The target is a minor tail protein from Caudoviricetes.

Target sequence: MSLEEVENTRMIRTEHGWIPEPELDPAWPDLVKLRWNAALIRDETGLSVTVHEANYSIGGVQQTGWYSVRLRYGMTSSVSVAHSYDSAWTYLNGIRAGAQAVQNQ

Starting nanobody binder, numbered sequentially along its chain: QVQLVESGGGLVQAGGTLKLSCAASGSISSIIIEAWYRQAPGKQRELVASIFDDGDTYYADSVKGRFTISKDNAENTLYLRMNSLKPEDTAVYYCKAYSSEGYYRGAYWGQGTQVTVSS

A model of the two together, with the target as the first chain:
Amino acid sequence: MSLEEVENTRMIRTEHGWIPEPELDPAWPDLVKLRWNAALIRDETGLSVTVHEANYSIGGVQQTGWYSVRLRYGMTSSVSVAHSYDSAWTYLNGIRAGAQAVQNQ
Amino acid sequence: QVQLVESGGGLVQAGGTLKLSCAASGSISSIIIEAWYRQAPGKQRELVASIFDDGDTYYADSVKGRFTISKDNAENTLYLRMNSLKPEDTAVYYCKAYSSEGYYRGAYWGQGTQVTVSS
Repeated sequence: MSLEEVENTRMIRTEHGWIPEPELDPAWPDLVKLRWNAALIRDETGLSVTVHEANYSIGGVQQTGWYSVRLRYGMTSSVSVAHSYDSAWTYLNGIRAGAQAVQNQ
Repeated sequence: QVQLVESGGGLVQAGGTLKLSCAASGSISSIIIEAWYRQAPGKQRELVASIFDDGDTYYADSVKGRFTISKDNAENTLYLRMNSLKPEDTAVYYCKAYSSEGYYRGAYWGQGTQVTVSS
């Protein structure tokens, strides 16, 4: 992929929602992809949404690839349970949809 | 309409320190992610570090604990402080800014700055 190809980024729809074409770069780790989605939500809605690696153990063994989502809206704050990548992506898209529904009232 | 200019590269002995700068000019009102990439001769460009609009950072495993990304919003300048440099860090380093505006999100690259680490 050339620098010129990256510089002509467009939004595309995927099974994981709308993402920029360079964001489809397989070199992006899952955390960066999730944080990109969160950053778009912050820009689109004004919500303070952040993504973090979660501490998650199965049988006493720490697992990688689990994430938590923090949402702050005005005086309200919440932190999600641990999500897999796909679950975190879907959770973020739900936050976007919910914010848009409220803002449309 | 945005220009990114990297500086601060050079030749350094292994174990040394460099601080890279990326000065942005033009209208950058909607930048939400800024990142450093590097490309060694004959290799693919790789993500080194990123900083998000909320201040969260990411580092590639190969540089964790050695490199620090930071942003001066008043000066619109992105930094990469590189400590404990290794010959394997030899590459051209590029900054990139990702914007949420319009159709061309993430379209801004710098020209690159050479970092050479000698043993």

Nothing here is measured in a laboratory: every structure and every effect on binding is a computed prediction.

## Candidate 1

Can the binder's Asp56→Ser variant out-bind the starting design?

Prediction: Yes, it can. In CDR2, Asp56 packs against the target's Arg35 and forms a salt bridge with it. Serine keeps the packing but gives up the charge pairing, and the binder shifts on the target. These contacts do not explain the gain, though they suggest the salt bridge is dispensable. This variant becomes the baseline, the best design so far.

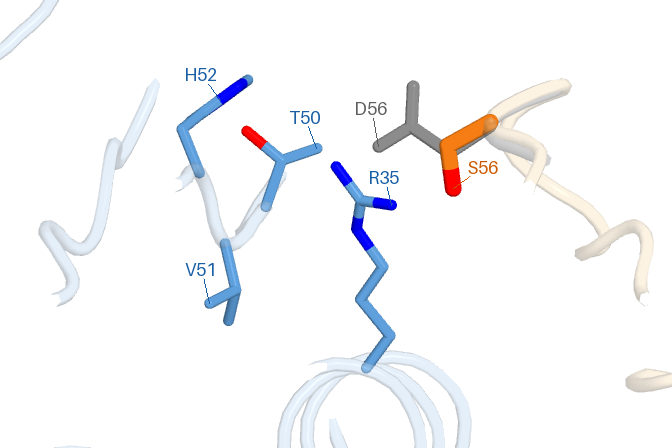
Asp56→Ser near target Arg35, Thr50, Val51 and His52, with the old side chain gray, the new one orange and target residues blue. The close-ups each come from a single predicted structure, whose polar contacts are dashed; the discussion ignores those that don't recur across predictions.

## Candidate 2

Would I regret ordering Tyr58→Val, as far as binding goes?

Prediction: Probably; binding gets much worse. Tyr58 in CDR2 rests against the target's Pro29 and Val32. With valine, no reliable binding arrangement emerges, so its contacts are unknown. A short, branched side chain likely cannot cover this nonpolar patch as the broad ring does. Tyr58 stays.

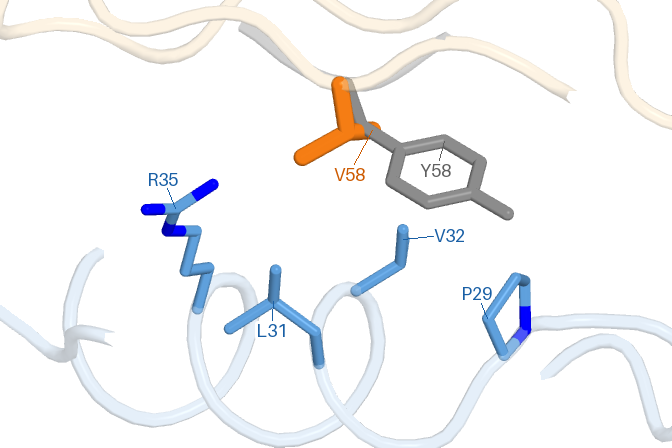
Tyr58→Val, overlaid on the baseline's pose, near target Pro29, Leu31, Val32 and Arg35.

## Candidate 3

Is the Tyr103→Asp variant a stronger binder than the baseline?

Prediction: No, it is about equivalent. This CDR3 tyrosine only grazes the target's Ile19, and aspartate makes no lasting contact. There seems to be little to lose here, and the baseline stands.

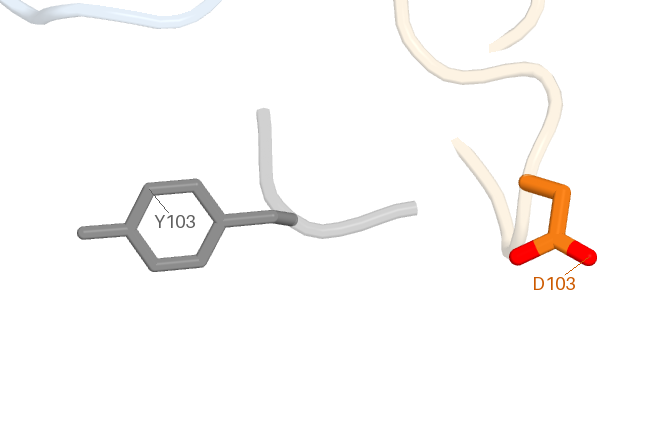
Tyr103→Asp, with the baseline overlaid on the new pose and no target residue close enough to draw.

## Candidate 4

How does Ser50→His affect binding compared with the baseline?

Prediction: It probably underperforms. Ser50 in CDR2 brushes the target's Val32, and histidine brushes Trp28 as well. However, the binder moves: its Ile32 loses target Ala39 and Leu40, and its Ile33 loses target Trp36. The bulkier ring may displace CDR1, trading useful hydrophobic packing for a glancing touch. Ser50 is kept.

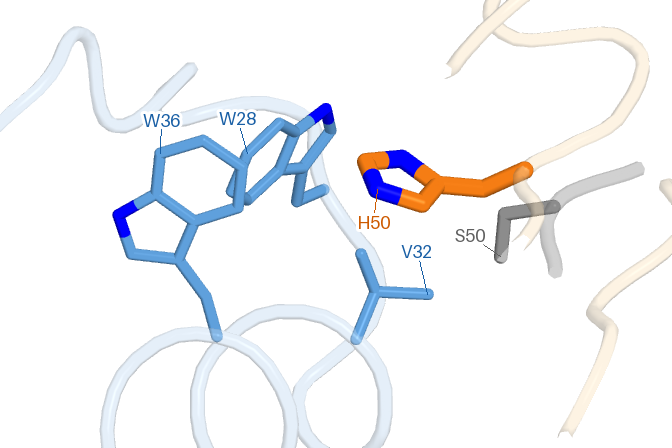
Ser50→His near target Trp28, Val32 and Trp36.

## Candidate 5

Can Ile33→Met make the binder outdo the baseline?

Prediction: Yes, by a wide margin. Ile33 in CDR1 packs only against the target's Trp36, whereas methionine reaches Trp28 and Val32 too. The binder's Phe52 also picks up target Ala39. Long, flexible and nonpolar, methionine probably fills the space among these hydrophobic residues better than branched isoleucine. Met33 joins the baseline.

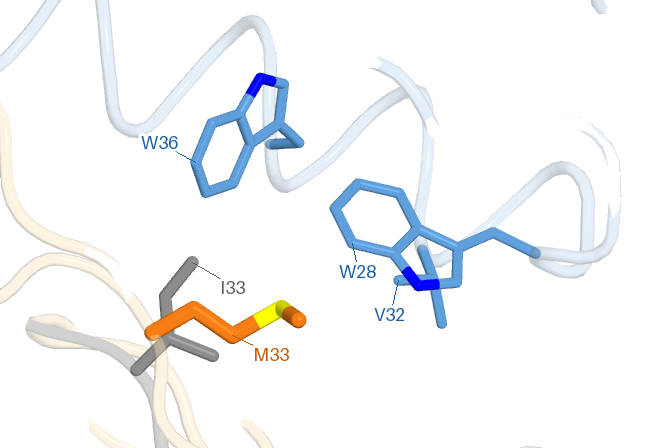
Ile33→Met near target Trp28, Val32 and Trp36.

## Candidate 6

With Met33 in place, would I regret ordering Tyr103→Asp?

Prediction: Not really; binding is essentially unchanged. Neither tyrosine nor aspartate holds a consistent target contact from this CDR3 position, which fits the tie. The substitution is not adopted.

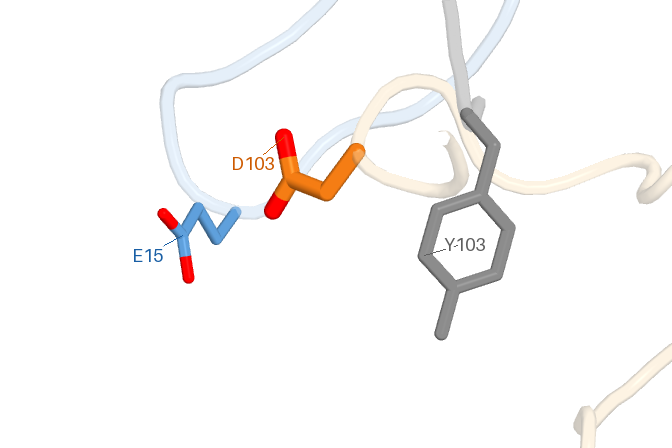
Tyr103→Asp near target Glu15, with the baseline overlaid on the new pose.

## Candidate 7

Does the Ile32→Leu variant bind more strongly than the baseline?

Prediction: Yes, it is stronger. Ile32 in CDR1 lies against the target's helical Trp36, Ala39 and Leu40. Leucine keeps these and extends to Asp43, while the binder resettles and its Ser100 stops packing against that aspartate. Moving the branch point farther from the backbone may let the side chain fit the helix surface better. Leu32 is carried forward.

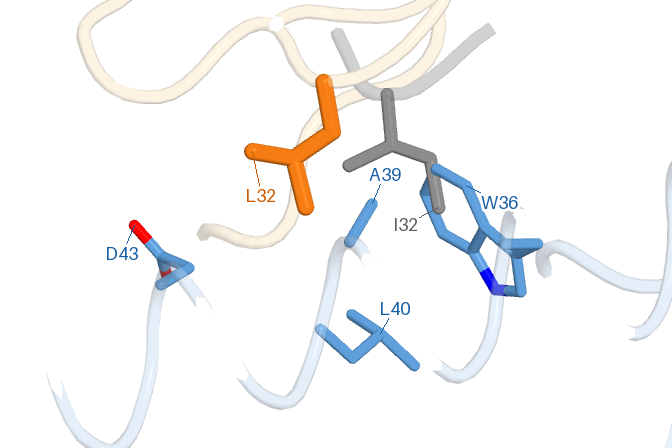
Ile32→Leu near target Trp36, Ala39, Leu40 and Asp43.

## Candidate 8

What effect does Asp53→Ala have relative to the baseline?

Prediction: It likely binds less well. Asp53 in CDR2 forms a salt bridge with the target's Arg42, while alanine has no stable contact. The pose changes, with binder Asp54 leaving target Thr50 and binder Tyr37 gaining a hydrogen bond to target Asp25. That bond apparently cannot make up for the losses. Unlike the salt bridge at position 56, this one seems to matter, and Asp53 stays.

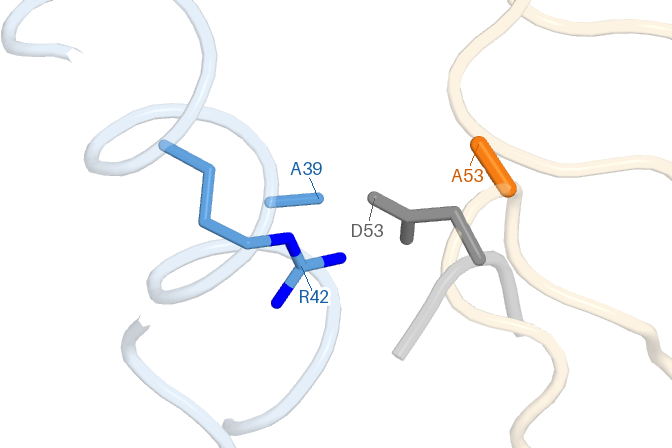
Asp53→Ala near target Ala39 and Arg42.

## Candidate 9

Can Tyr103→Asp beat the baseline now that it includes Leu32?

Prediction: No, it ties. In this baseline, the CDR3 tyrosine packs against the target's Ile12, Ile19 and Pro22. Aspartate gives up all of that and the binder shifts, so the contacts alone would suggest a loss. This patch may simply contribute little. The baseline is unchanged.

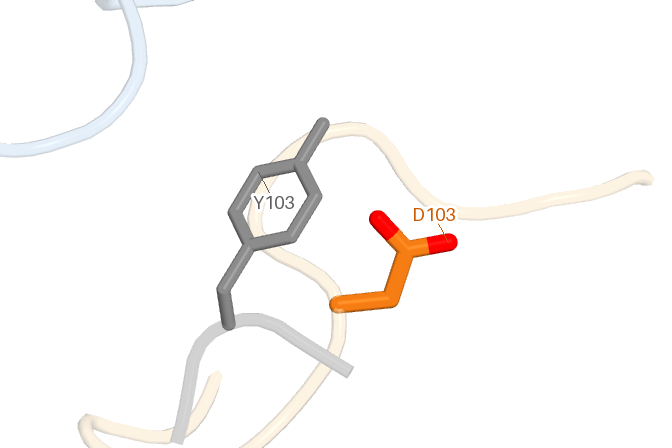
Tyr103→Asp, with the Leu32 baseline overlaid on the new pose and no target residue within drawing range.

## Candidate 10

Is Tyr104→Ile an order I would regret, in terms of binding?

Prediction: Not really; binding stays about the same. Tyr104 in CDR3 leans on the target's Ile19, whereas isoleucine finds no regular partner. That contact appears to be peripheral, but with nothing gained, Tyr104 remains.

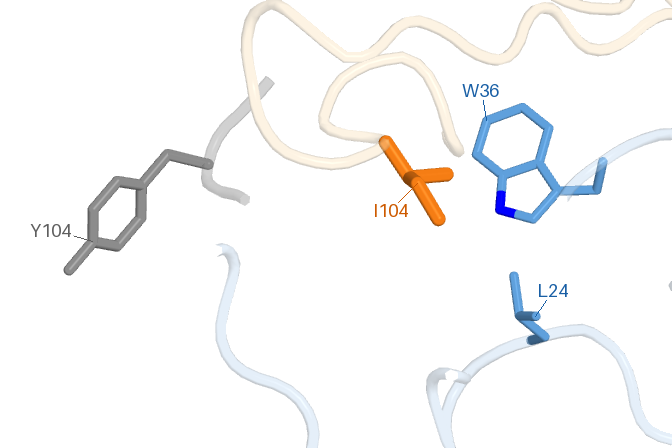
Tyr104→Ile near target Leu24 and Trp36, with the baseline overlaid on the new pose.

## Candidate 11

Does Thr57→Val give a stronger binder than the baseline?

Prediction: No, a comparable one. Thr57 in CDR2 hydrogen-bonds to the target's Arg35 through its own backbone, and valine preserves the bond despite a shift in pose. Replacing the side-chain hydroxyl with a methyl probably matters little because the main chain makes the contact. The baseline keeps threonine.

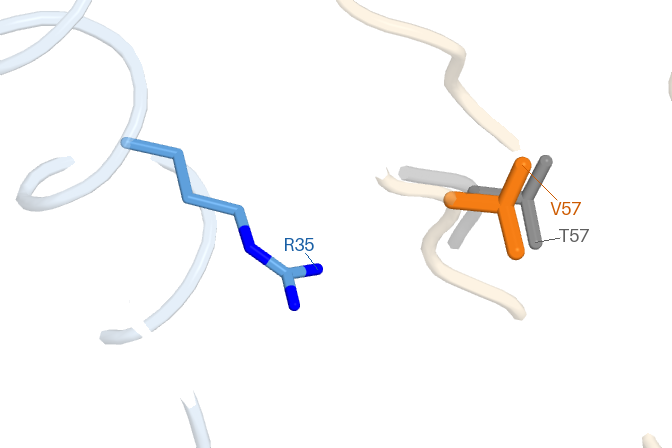
Thr57→Val near target Arg35.

## Candidate 12

How does Tyr104→His compare with the baseline?

Prediction: It probably matches it. Histidine loses the tyrosine's packing against target Ile19 and forms no persistent replacement, and the binder moves. As with isoleucine, the tie suggests that little depends on this CDR3 contact. Histidine is not taken up.

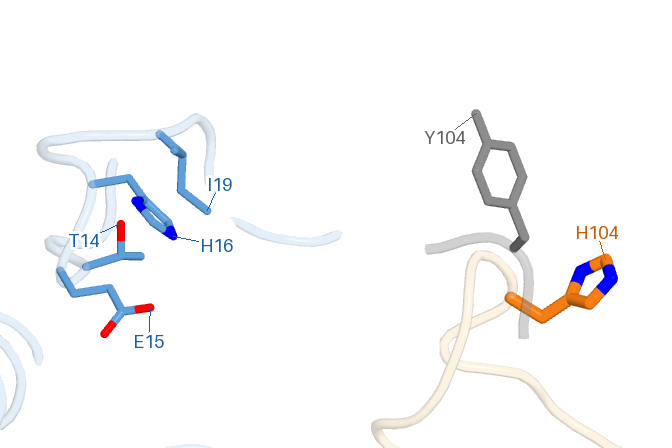
Tyr104→His near target Thr14, Glu15, His16 and Ile19.

## Candidate 13

Can the Phe52→Tyr variant bind more tightly than the baseline?

Prediction: No, it falls short. Phe52 in CDR2 sits against the target's Val32, Arg35, Trp36 and Ala39. Tyrosine adds a hydrogen bond to the backbone of target Val32, but the pose shifts and the Ala39 contact disappears. Accommodating the hydroxyl in this largely nonpolar site may cost more than the bond returns. Phe52 is retained.

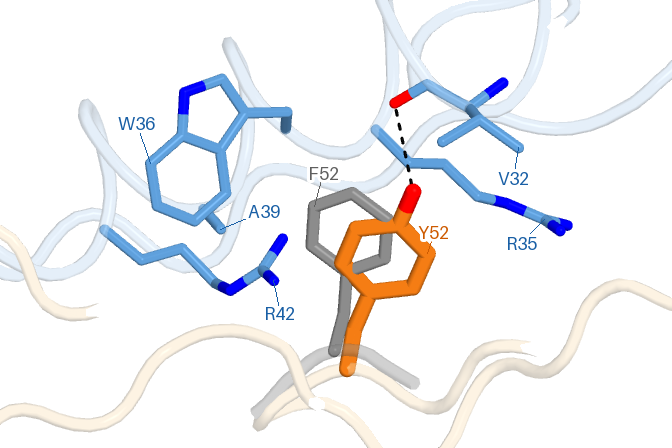
Phe52→Tyr near target Val32, Arg35, Trp36, Ala39 and Arg42.

## Candidate 14

Would ordering Leu32→Tyr be cause for regret on binding?

Prediction: Not really; binding holds level. Tyrosine keeps leucine's CDR1 packing against target Trp36, Ala39, Leu40 and Asp43, and adds a hydrogen bond to Asp43. As the binder repositions, its Ser56 gains a hydrogen bond to target Arg35, but its Met33 loses target Trp36 and its Phe52 loses target Ala39. The polar gains and packing losses plausibly cancel. Leu32 stays.

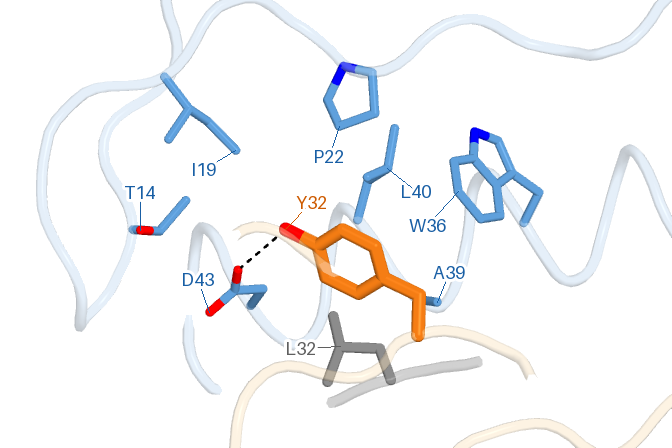
Leu32→Tyr with nearby target residues, including Trp36, Ala39, Leu40 and Asp43.

## Candidate 15

Is the Gly106→Thr variant a tighter binder than the baseline?

Prediction: No, the two are about equal. Neither residue engages the target consistently from this spot in CDR3, so the added side chain seems tolerated but idle. Glycine remains.

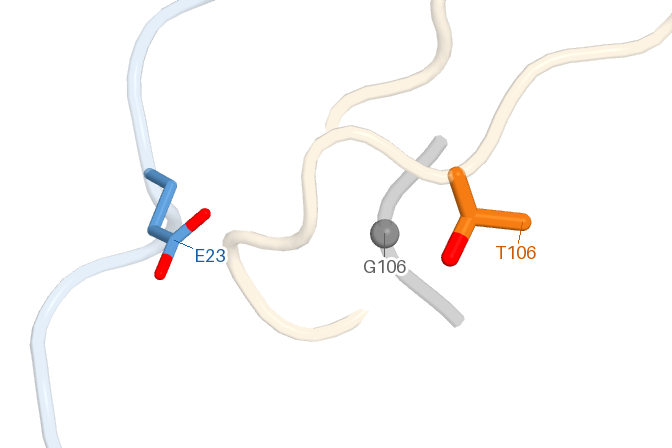
Gly106→Thr near target Glu23.

## Candidate 16

What does Ser99→Ile do to binding relative to the baseline?

Prediction: It probably makes little difference. Ser99 in CDR3 skims the target's Trp36, and isoleucine has no lasting contact. The pose changes, letting binder Arg105 pack against target Leu40 and form salt bridges with Asp43 and Glu44. Meanwhile, binder Leu32 loses target Ala39 and Leu40. One set of contacts appears to replace another without net benefit, and the baseline stands.

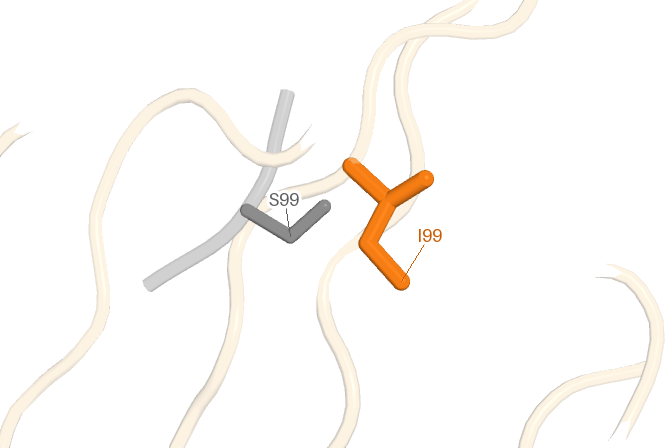
Ser99→Ile, with no target residue close enough to draw.

## Candidate 17

Can Tyr103→Gly out-bind the baseline?

Prediction: No, it comes out level. Removing this CDR3 side chain abolishes its packing against target Ile12, Ile19 and Pro22, and the binder shifts. Together with the aspartate results, this suggests that a visible hydrophobic contact can add little to predicted affinity. Tyr103 is left in place.

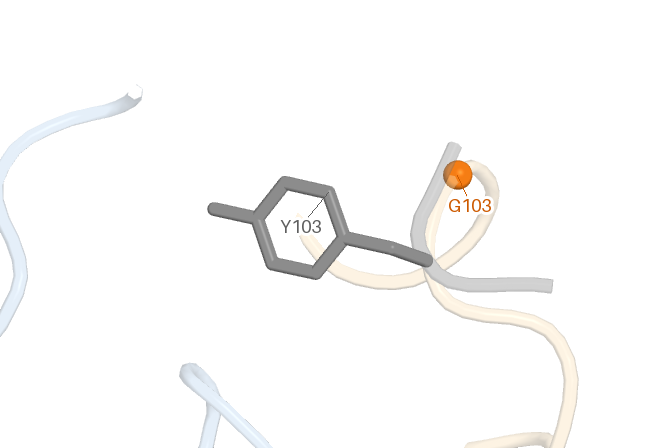
Tyr103→Gly, with the baseline overlaid on the new pose and no target residue near enough to show.

## Candidate 18

Would I be sorry, on binding grounds, to order Ala107→Ser?

Prediction: Not really; binding is much the same. Ala107 in CDR3 makes only marginal contact with the target's Glu7, and serine's hydroxyl finds no dependable partner on the target. The position seems too peripheral for this small change to count. Alanine is kept.

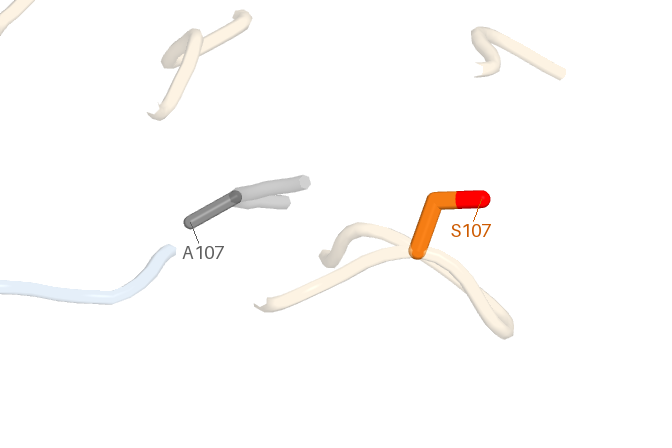
Ala107→Ser, with the baseline overlaid on the new pose and no target residue close enough to draw.

## Candidate 19

Is the Ser30→Gly variant stronger than the baseline?

Prediction: No, it is roughly equivalent. Ser30 in CDR1 just reaches the target's Asp43, and glycine loses that faint contact. The binder shifts, and its framework Tyr37 gains a hydrogen bond to target Asp25, without evident benefit. Ser30 stays.

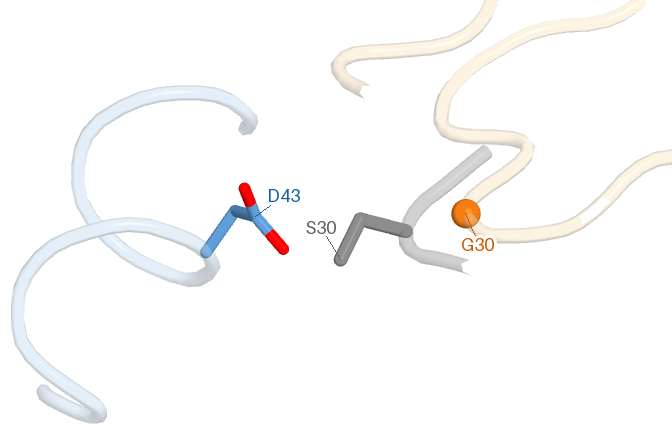
Ser30→Gly near target Asp43.

## The resulting design

The best design is candidate 7, which carries Asp56→Ser, Ile33→Met and Ile32→Leu. It is predicted to bind far better than the starting nanobody, and its interface is modelled with confidence.

Final sequence: QVQLVESGGGLVQAGGTLKLSCAASGSISSILMEAWYRQAPGKQRELVASIFDDGSTYYADSVKGRFTISKDNAENTLYLRMNSLKPEDTAVYYCKAYSSEGYYRGAYWGQGTQVTVSS

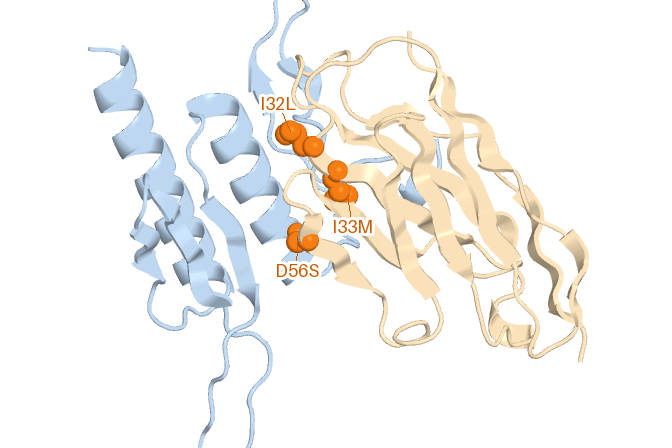
The whole final complex, with the target pale blue, the binder pale orange and the side chains that differ from the start shown as orange spheres.

## What this target wants

The predictions favor close nonpolar packing on the target's helical surface from Val32 to Leu40 and on neighboring Trp28 and Pro29. On the binder, that means long, flexible methionine at 33, leucine at 32 (tyrosine does about as well), phenylalanine at 52 and a broad ring such as tyrosine at 58.

Charge helps selectively. The predictions favor Asp53 opposite target Arg42, but neutral serine over aspartate at 56, beside target Arg35. The modelled interface also includes binder Asp54 pairing with target Arg42, Tyr37 and Tyr98 meeting target Trp28, and Ser100 hydrogen-bonding to target Asp43, though none of these binder positions is varied.

Predicted binding suffers from shrinking binder Tyr58 to valine, enlarging Ser50 to histidine, adding a hydroxyl to Phe52 or cutting Asp53 back to alanine. The substitutions tried at 30, 57 and CDR3 positions 99, 103, 104, 106 and 107 make little computed difference. Above all, the predictions favor preserving the packing of binder positions 32, 33, 52 and 58, since new hydrogen bonds or salt bridges gained at its expense bring no improvement.